Student: The target here is an MBL fold metallo-hydrolase from Sphingobacterium, and the sequence may be one domain of it. The binder is an 84-residue miniprotein. These are the two chains, each numbered from 1.
Target: MEVTYYGQSCVAFDFKGSKVLLDPFITYNSLAKDIDINILKPDYIFLTHCHQDHVADLKNIQSNSGATVVAIVETAAWVRKQGVPDDKVIEYNFGGTLSLPFGRVKMVYALHTNSTPEGDYAGMPAGYVFFVDDTKIYFQGTRL
Starting binder: QELLDLKGFTPRKERFGGQESTVIAFSPESASEFTFNDDQLTDSNYFIVIVADEDDLEEVMEAIREVLGLSEDTKFIFIRLSDQ

Here is the predicted structure of the unmutated complex.
């Protein structure tokens, strides 16, 4: 299985020929300065939440690739406001499992323990559990 | 083992909560791809966790076990990503 790390929380998977991109942040990402976003053709874009350093390239990549964007209901509402066509948005909620051509994807409440320096909640991003054949992968796109 | 072949990088074994886990720190200087050989996981109860370098691995592992109802026998492979 091939995985590409672009920096921040931006990761790409190749799941049985389906190209999946997490938290698209490339143009302003110094680790990915040599990457041309115009050649990225994901089939799916998954968002953990809509902070700028997780979504900066969402619209450009989506419009160029025609990717389906997957997010929690509240983030999906924001995605539509960015101009992503409604038939290219899949929304669901914590505890839900989405069936896609490559496998199943369970949305979980982000599974990390760190908060602000004061111990307060900083936000509630989505985590994703990918079930691709016998392989199980948890992705947590927290902070950065 | 060669369960994860990260361009010749050998995984480390670490113990968390009485369980041995594989931990791979990946801190590239540019956008990088890696492959892992998931065919080696067919006879094992493995769970792959991709997290940031600053995350507490034991706390993440315990949370995943609870939320997904995983057994104590579940083996974890952690991939810690850092862009410095």
């Amino acid at each position: 299985m091939e995985v590409t790390y672009y920096g921040q929380s931006c990761v790409a998977f190749d799941f049985k020929g389906s190209k999946v991109l997490l938290d698209p942040f490339i143009t302003y990402n110094s680790l990915a300065k040599d990457i041309d976003i115009n050649i990225l053709k994901p089939d799916y874009i998954f968002l953990t939440h809509c902070h700028q350093d997780h979504v900066a390239d969402l619209k450009n990549i989506q419009s160029n690739s025609g990717a389906t964007v997957v997010a929690i209901v509240e983030t999906a509402a924001w995605v539509r406001k960015q101009g992503v066509p409604d038939d290219k948005v899949i929304e669901y909620n914590f505890g839900g499992t989405l069936s896609l051509p490559f496998g199943r994807v369970k949305m979980v409440y982000a599974l990390h323990t760190n908060s602000t320096p004061e111990g307060d909640y900083a936000g509630m991003p989505a985590g994703y559990v990918f079930f691709v054949d016998d392989t199980k992968i948890y992705f947590q796109g927290t902070r950065l | 083992q060669e369960l994860l072949d990260l361009k010749g990088f050998t995984p480390r074994k670490e113990r968390f909560g009485g369980q041995e886990s594989t931990v791979i720190a990946f801190s590239p200087e540019s956008a990088s791809e890696f492959t892992f050989n998931d065919d080696q996981l067919t006879d094992s109860n493995y769970f792959i966790v991709i997290v940031a370098d600053e995350d507490d691995l034991e706390e993440v592992m315990e949370a995943i076990r609870e939320v997904l109802g995983l057994s104590e026998d579940t083996k974890f492979i952690f991939i810690r990503l850092s862009d410095q």
How does the starting design sit?

Tutor: Two of its strands lie along two edges of the target. Binder residues 32 to 36 pair with the target's first strand, through backbone hydrogen bonds to Met1, Val3 and Tyr5. Binder residues 46 to 50 pair with the target strand that runs from Lys136 to Gln140. The binder's second helix covers Leu111, Tyr138, Lys106 and Val129, while its loop residues Phe26, Pro28 and Leu81 rest against Tyr5. Keep in mind that the structures, and every change in binding we discuss, are computed, not measured.

Student: In the first trial, does isoleucine 48 to valine, together with leucine 68 to valine, reduce the binder's affinity for the target?

Tutor: No, it is predicted to leave it about as it is, so the starting design remains the best design so far. On the central strand, Val48 keeps the backbone hydrogen bonds to the target's Lys136 and Tyr138 and still packs against Ile137. On the helix, Leu68 touches Lys106 and Val129, and Val68 touches Val129 and Phe131 instead. Both substitutions swap one greasy side chain for a slightly smaller one, which probably explains why little changes.

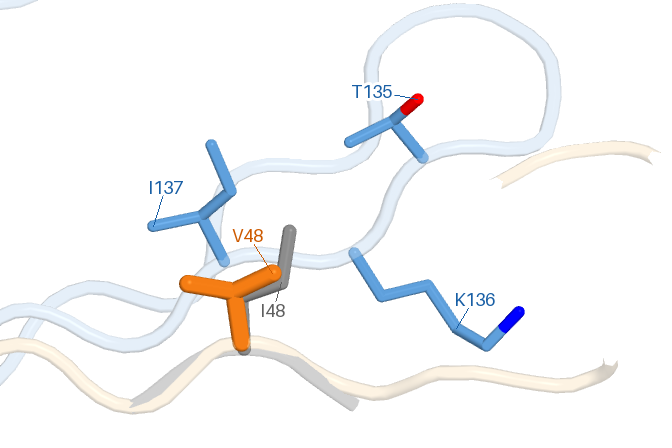
Close-up of isoleucine 48 to valine, with the old side chain in gray, the new one in orange and the target's Thr135, Lys136 and Ile137 in blue. The close-ups each come from a single predicted structure, whose polar contacts are dashed; the text goes by what most predictions agree on, which may be fewer bonds.

Student: Next come phenylalanine 36 to histidine and isoleucine 50 to valine. How do you rate the pair as a modification to the binder's binding?

Tutor: Harmful, most likely, and by a large predicted margin; the pair is dropped. Phe36 ends the first binding strand, bonded through its backbone to the target's Met1 and packed on Met1 and Val3. Ile50 fills a greasy spot between Phe13, Ile137 and Phe139. The model cannot place the variant reliably, so its new contacts can't be read. Histidine is more polar than phenylalanine and may suit Met1 and Val3 poorly, but the trial doesn't separate the two substitutions.

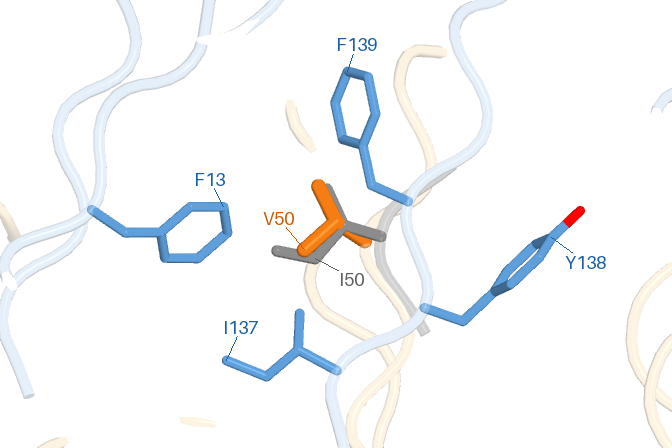
Close-up of isoleucine 50 to valine, with the target's Phe13, Ile137, Tyr138 and Phe139.

Student: Is binding to the target worse or better with phenylalanine 34 to glutamine and alanine 63 to valine?

Tutor: Worse, by prediction, so neither is kept. Phe34, mid-strand, packs on the target's Val3 and shares a backbone hydrogen bond with it. Gln34 makes only faint contact there, and the neighboring backbone bonds from Ala31 to Leu31 and from Ser32 to Tyr5 disappear too. On the helix, Val63 still rests on Leu111, as Ala63 does. A polar amide is likely a poor partner for Val3, though the trial can't assign the whole loss to it.

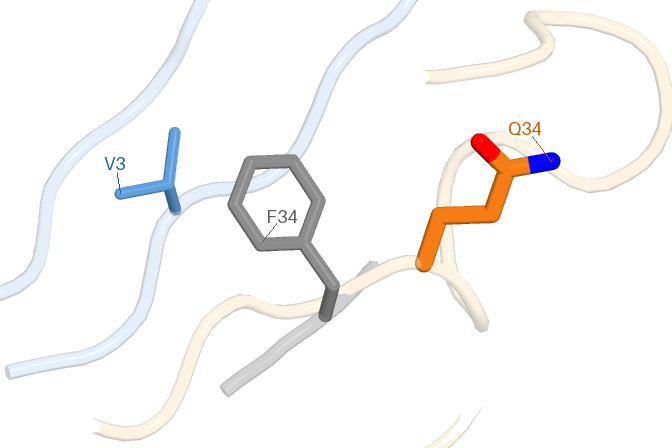
Close-up of phenylalanine 34 to glutamine, with the target's Val3.

Student: With respect to the target, would you tell me whether the variant with serine 32 to phenylalanine, threonine 35 to leucine and leucine 81 to phenylalanine is predicted to improve on the best design so far?

Tutor: No, it is a large step backward, and the best design so far stands. Ser32 holds the target's Tyr5 by a backbone hydrogen bond, Thr35 packs on Glu2, and Leu81, near the binder's end, packs on Tyr5. With all three changed, no trustworthy placement emerges. Two added phenylalanines may simply be too bulky around Tyr5, but which substitution does the damage is unknown.

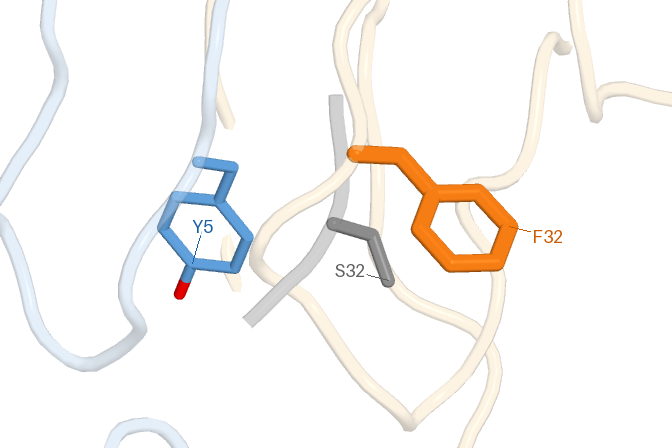
Close-up of serine 32 to phenylalanine, with the target's Tyr5.

Student: Does phenylalanine 36 to arginine, with valine 67 to isoleucine, reduce affinity?

Tutor: Yes, the model expects a large reduction, and the pair is set aside. Arg36 gains a hydrogen bond to the target's Thr135 but gives up the backbone bond to Met1 and the packing on Met1 and Val3. Ala31 also loses its contacts with Tyr6, Leu31 and Ile35. On the helix, Ile67 does pack on Val108, which Val67 hardly reaches. A charged side chain probably can't replace an aromatic ring beside Met1 and Val3.

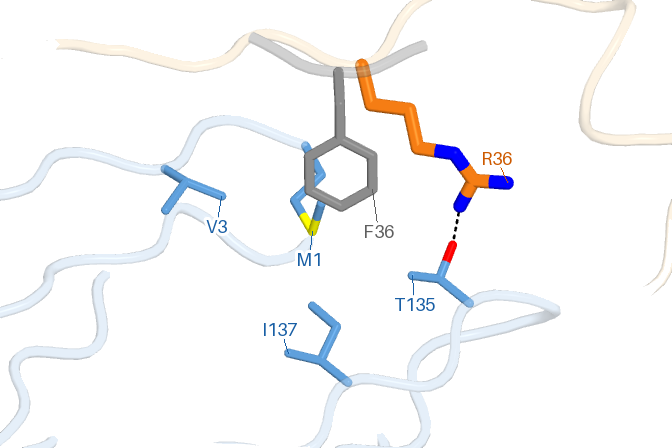
Close-up of phenylalanine 36 to arginine, with the target's Met1, Val3, Thr135 and Ile137.

Student: How would you rate proline 28 to glycine, serine 32 to glycine and isoleucine 48 to lysine?

Tutor: Harmful, most likely, with a large predicted loss, so all three are discarded. Pro28 packs on the target's Tyr5, Ser32 bonds to Tyr5 through its backbone, and Ile48 packs on Ile137 between two backbone bonds. The variant has no dependable pose to compare. Lysine puts a positive charge against greasy Ile137 and close to the target's own Lys136, a likely problem, though the glycines may contribute.

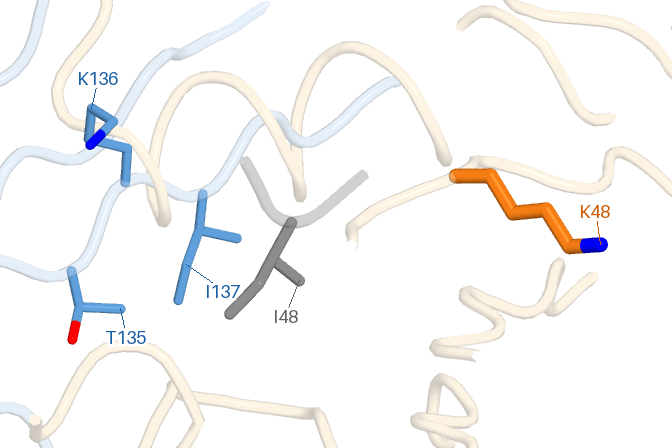
Close-up of isoleucine 48 to lysine, laid onto the earlier design's pose, with the target's Thr135, Lys136 and Ile137.

Student: Is binding worse or better with serine 32 to valine, aspartate 38 to glutamate and valine 51 to isoleucine?

Tutor: Better, according to the prediction, and this variant becomes the best design so far. Val32 keeps the backbone hydrogen bond to the target's Tyr5 and adds side-chain packing on it. Glu38, at the start of the first helix, now packs on Met1, and Ile51 packs on Gln140; the residues they replace only graze those partners. Thr35 loses its contact with Glu2. The shared thread seems to be somewhat larger side chains filling loose contacts, but no single substitution can claim the gain.

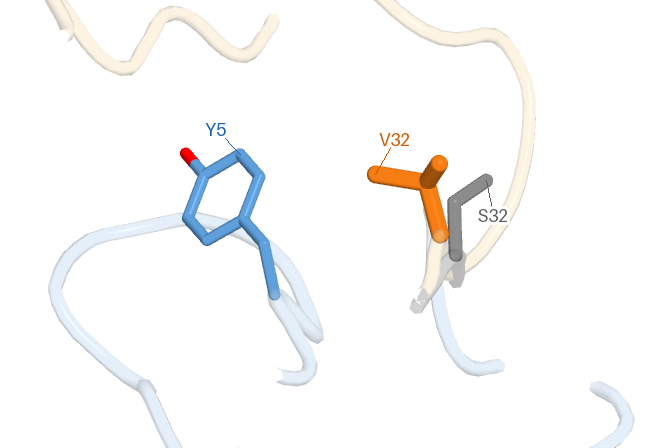
Close-up of serine 32 to valine, with the target's Tyr5.

Student: Starting from that new best, is the variant with alanine 31 to phenylalanine and leucine 81 to methionine predicted to be an improvement?

Tutor: No, it is a large step backward, and neither substitution is carried forward. Ala31 is a small loop residue tucked against the target's Tyr6 and Ile35, with a backbone hydrogen bond to Leu31. Leu81 packs on Tyr5. The variant's placement is too uncertain to read. Phenylalanine is probably too large for the space alanine occupies, though methionine 81 is changed at the same time.

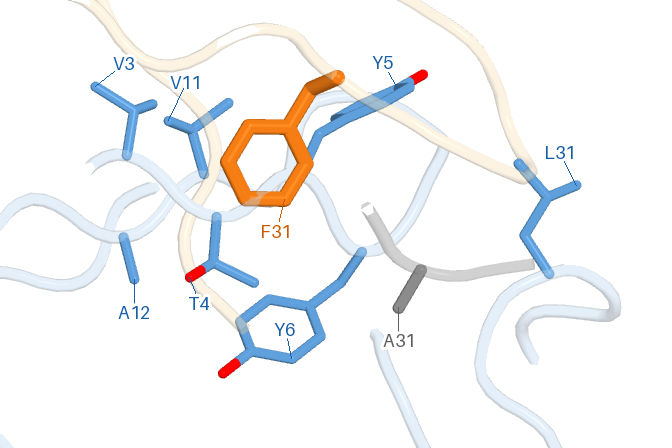
Close-up of alanine 31 to phenylalanine, laid onto the earlier design's pose, with the target's Val3, Thr4, Tyr5, Tyr6, Val11, Ala12 and Leu31.

Student: Does the combination of phenylalanine 47 to tyrosine, isoleucine 64 to leucine and leucine 68 to valine reduce affinity?

Tutor: Yes, a plain reduction is predicted, and the best design so far is unchanged. Phe47, on the second binding strand, packs on the target's Val129, Lys136 and Tyr138; Tyr47 keeps only Lys136. On the helix, Leu64 holds Tyr138 but loses Leu111, and Val68 has only weak contacts left. Tyrosine's added hydroxyl may fit a mostly greasy patch less well, but the helix substitutions could matter just as much.

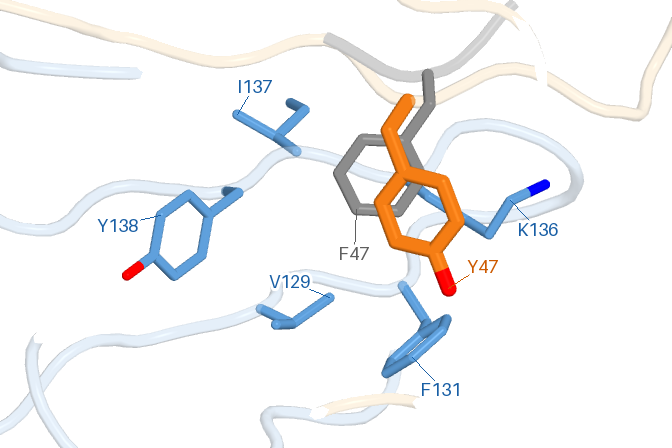
Close-up of phenylalanine 47 to tyrosine, with the target's Val129, Phe131, Lys136, Ile137 and Tyr138.

Student: How do you rate asparagine 45 to aspartate, isoleucine 64 to valine and leucine 68 to glutamine?

Tutor: Harmful, most likely, by a plain margin, so the trio is rejected. Asp45, in a loop, does gain a salt bridge with the target's Lys136. Meanwhile Val64 keeps Tyr138 but loses Leu111, Gln68 hardly meets Phe131 where Leu68 packs on Lys106 and Val129, and the binder's Asp53 loses its salt bridge with Arg143. Polar glutamine is likely a poor stand-in for leucine here, and the new charge pair doesn't make up the overall loss.

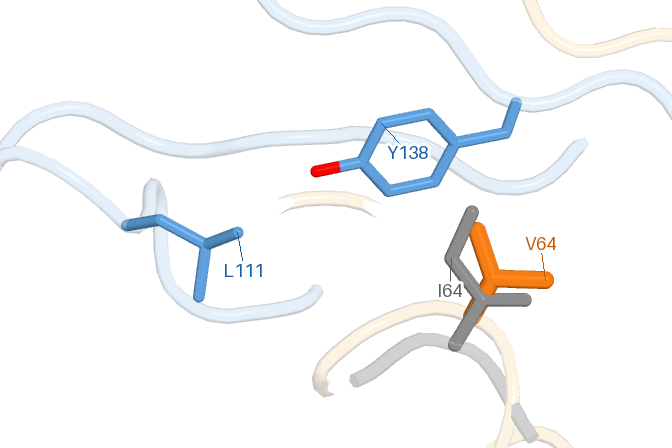
Close-up of isoleucine 64 to valine, with the target's Leu111 and Tyr138.

Student: Is binding worse or better with proline 28 to methionine and valine 60 to asparagine?

Tutor: Worse, and by a large predicted margin; both are dropped. Pro28 packs on the target's Tyr5 and Leu31, while Met28 scarcely reaches Leu31. On the helix, Asn60 gains a side-chain hydrogen bond to the backbone of Leu111, yet the binder's Asp55 loses its bonds to His112 and the backbone of Thr113. Flexible methionine may hold this loop less firmly than rigid proline, though asparagine's share is unknown.

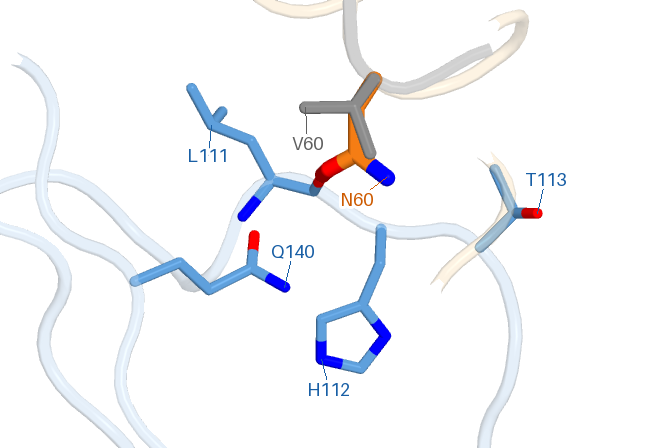
Close-up of valine 60 to asparagine, with the target's Leu111, His112, Thr113 and Gln140.

Student: Would phenylalanine 47 to tyrosine, isoleucine 50 to arginine and leucine 81 to methionine be an improvement on the best design so far?

Tutor: No, the prediction is a large step backward, and the best design so far stays. Ile50 sits among the target's Phe13, Ile137 and Phe139, with backbone bonds to Tyr138 and Gln140 on either side. The variant can't be placed with any certainty. A charged arginine in that greasy spot is the likeliest trouble, but the other two substitutions aren't cleared.

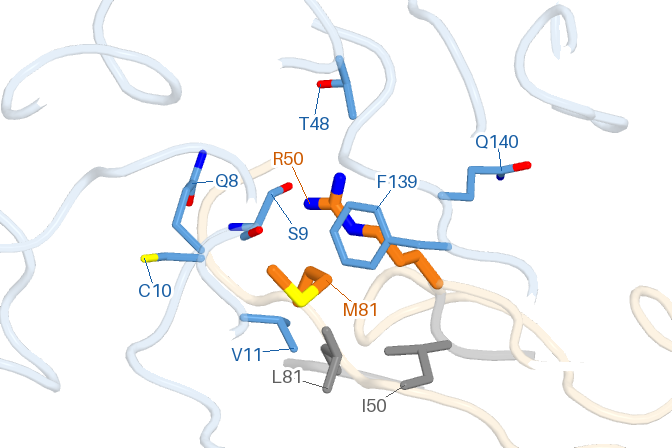
Close-up of isoleucine 50 to arginine and leucine 81 to methionine, laid onto the earlier design's pose, with the target's Gln8, Ser9, Cys10, Val11, Thr48, Phe139 and Gln140.

Student: Does valine 32 to aspartate, with isoleucine 48 to glutamate and isoleucine 64 to threonine, reduce affinity?

Tutor: Yes, a large reduction is predicted, and none of the three is kept. In the best design so far, Val32 packs on the target's Tyr5, Ile48 on Ile137, and Ile64 on Leu111 and Tyr138. The model finds no reliable pose for the variant. All three substitutions put polar or charged groups where greasy ones sit, which probably costs binding, but their shares can't be separated.

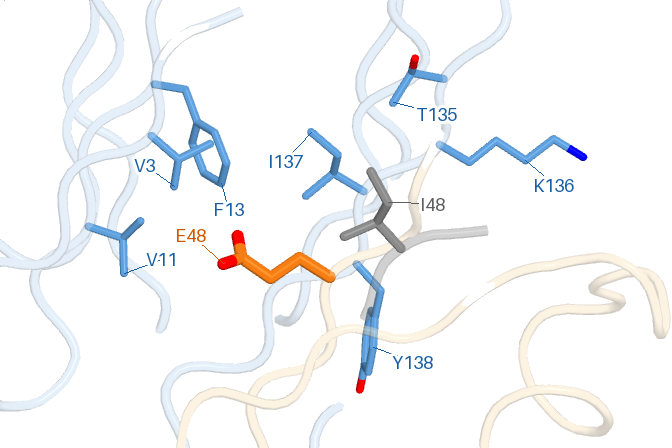
Close-up of isoleucine 48 to glutamate, with the target's Val3, Val11, Phe13, Thr135, Lys136, Ile137 and Tyr138.

Student: And how do you rate glutamate 33 to valine with alanine 52 to valine?

Tutor: Harmful, most likely, and the predicted loss is large, so the pair goes no further. Glu33, on the first strand, packs on the target's Thr4. Ala52, in the loop after the second strand, packs on Ser9 and Gly141 and shares a backbone hydrogen bond with Gln140. The new pose is unclear. Valine may be too big for the close quarters at 52, but the contacts don't settle it.

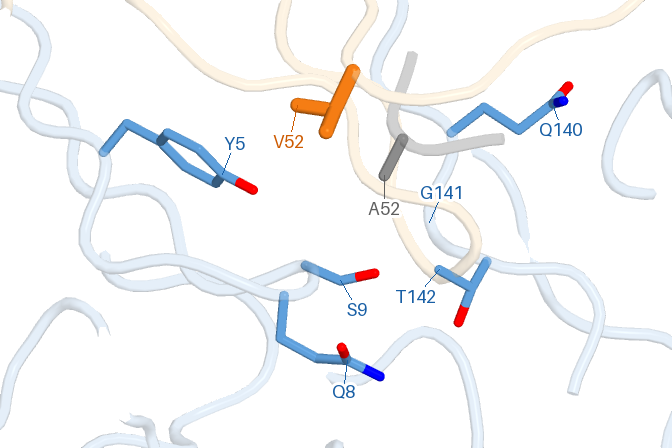
Close-up of alanine 52 to valine, laid onto the earlier design's pose, with the target's Tyr5, Gln8, Ser9, Gln140, Gly141 and Thr142.

Student: Is binding worse or better with phenylalanine 26 to leucine and isoleucine 48 to valine?

Tutor: Better, the model predicts, and this variant takes over as the best design so far. In the loop before the first strand, Phe26 only grazes the target's Tyr5, whereas Leu26 packs on it. Val48 again keeps its backbone bonds to Lys136 and Tyr138 and its packing on Ile137. Some polar contacts vanish, namely Asp53's salt bridge with Arg143 and Asp55's bonds to Thr113. Leucine's closer fit on Tyr5 may be what helps, but the two substitutions arrive together.

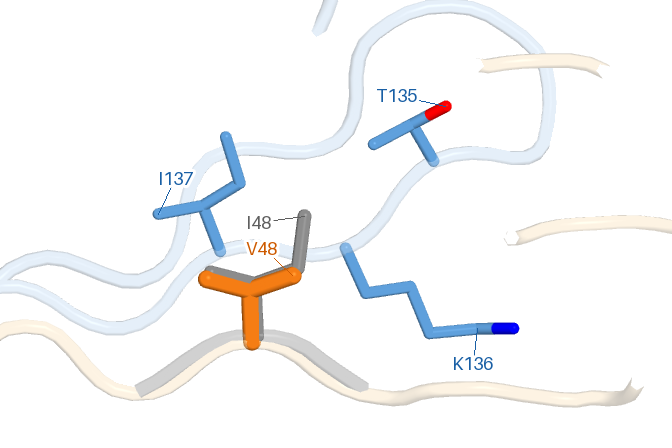
Close-up of isoleucine 48 to valine, with the target's Thr135, Lys136 and Ile137.

Student: From that design, would phenylalanine 34 to leucine, threonine 42 to leucine and phenylalanine 47 to tyrosine be a further improvement?

Tutor: No, a large step backward is predicted, and all three are dropped. Phe34 packs on the target's Val3, Thr42 on Asp134 from the first helix, and Phe47 on Val129, Lys136 and Tyr138. The variant's pose is too doubtful to show what replaces these. Leucine is greasy but lacks phenylalanine's ring, so position 34 may need the aromatic shape as well as the greasiness, if it is at fault at all.

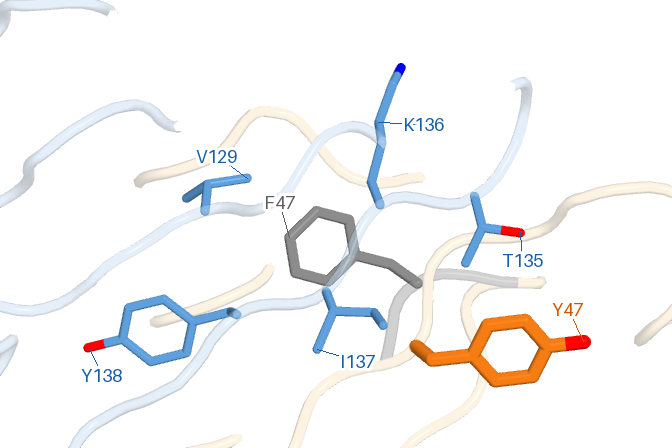
Close-up of phenylalanine 47 to tyrosine, with the target's Val129, Thr135, Lys136, Ile137 and Tyr138.

Student: Does glutamate 33 to lysine, with isoleucine 64 to leucine, reduce affinity?

Tutor: No, it is predicted to leave it roughly unchanged, so the best design so far is kept. Glu33 sits near the target's Glu2, a pairing of like charges. Lys33 turns that into a salt bridge and packs on Glu2, but no longer packs on Thr4. Leu64 keeps both Leu111 and Tyr138, and Ala31 loses Ile35. The contacts don't explain why the better charge match brings no overall gain.

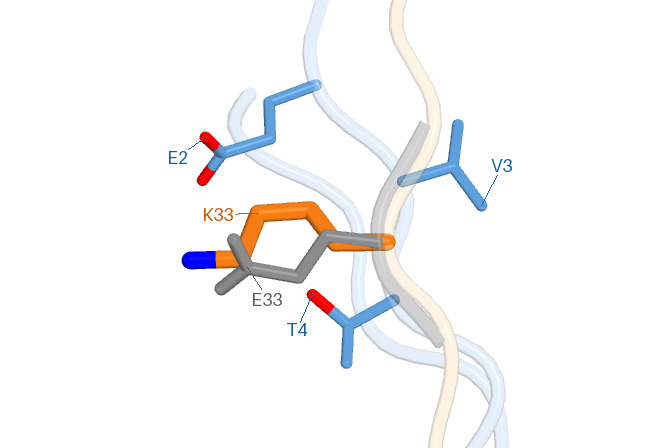
Close-up of glutamate 33 to lysine, with the target's Glu2, Val3 and Thr4.

Student: So which design finishes as the best overall?

Tutor: The one with phenylalanine 26 to leucine, serine 32 to valine, aspartate 38 to glutamate, isoleucine 48 to valine and valine 51 to isoleucine. It is predicted to bind far better than the starting design, and its modelled interface is confident.
Final binder: QELLDLKGFTPRKERFGGQESTVIALSPESAVEFTFNEDQLTDSNYFVVIIADEDDLEEVMEAIREVLGLSEDTKFIFIRLSDQ

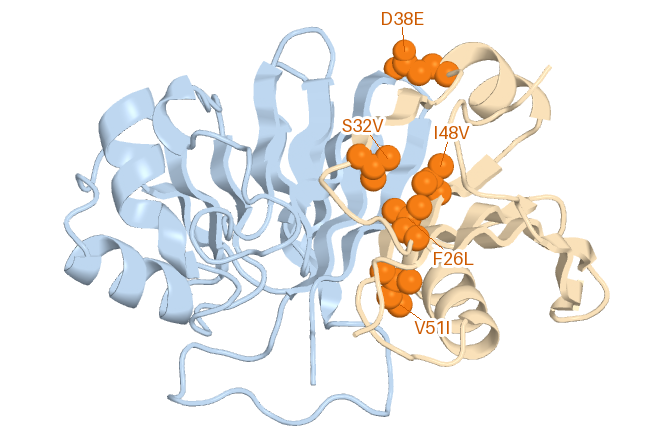
The whole final complex, target in pale blue and binder in pale orange, with the side chains that differ from the start shown as orange spheres.

Student: What, then, does this target want from a binder?

Tutor: The predictions favor two strands that keep their backbone pairing, one with the target's Met1, Val3 and Tyr5, the other with Lys136, Tyr138 and Gln140. Along the first, they favor phenylalanine at 34 and 36, where every replacement tried loses, and a mid-sized greasy residue at 32, where valine is in a winning trial and glycine, phenylalanine and aspartate are in losing ones. Along the second, position 48 accepts isoleucine or valine, while lysine and glutamate appear only in large losses. Phenylalanine 47 and isoleucine 50 are best left alone.

Around Tyr5, leucine at 26, proline at 28 and leucine at 81 look favorable, and alanine at 31 looks best kept small. On the helix, 64 and 68 want greasy side chains; leucine at 64 and valine at 68 each appear in one neutral trial and one losing one, so their exact shape is less certain. What to avoid is charge or polarity against the greasy patches, and bulk in tight loops. New salt bridges at 33 and 45 bring no predicted gain in the company they keep. Since nearly every trial mixes substitutions, treat these position-by-position lessons as likely, not proven.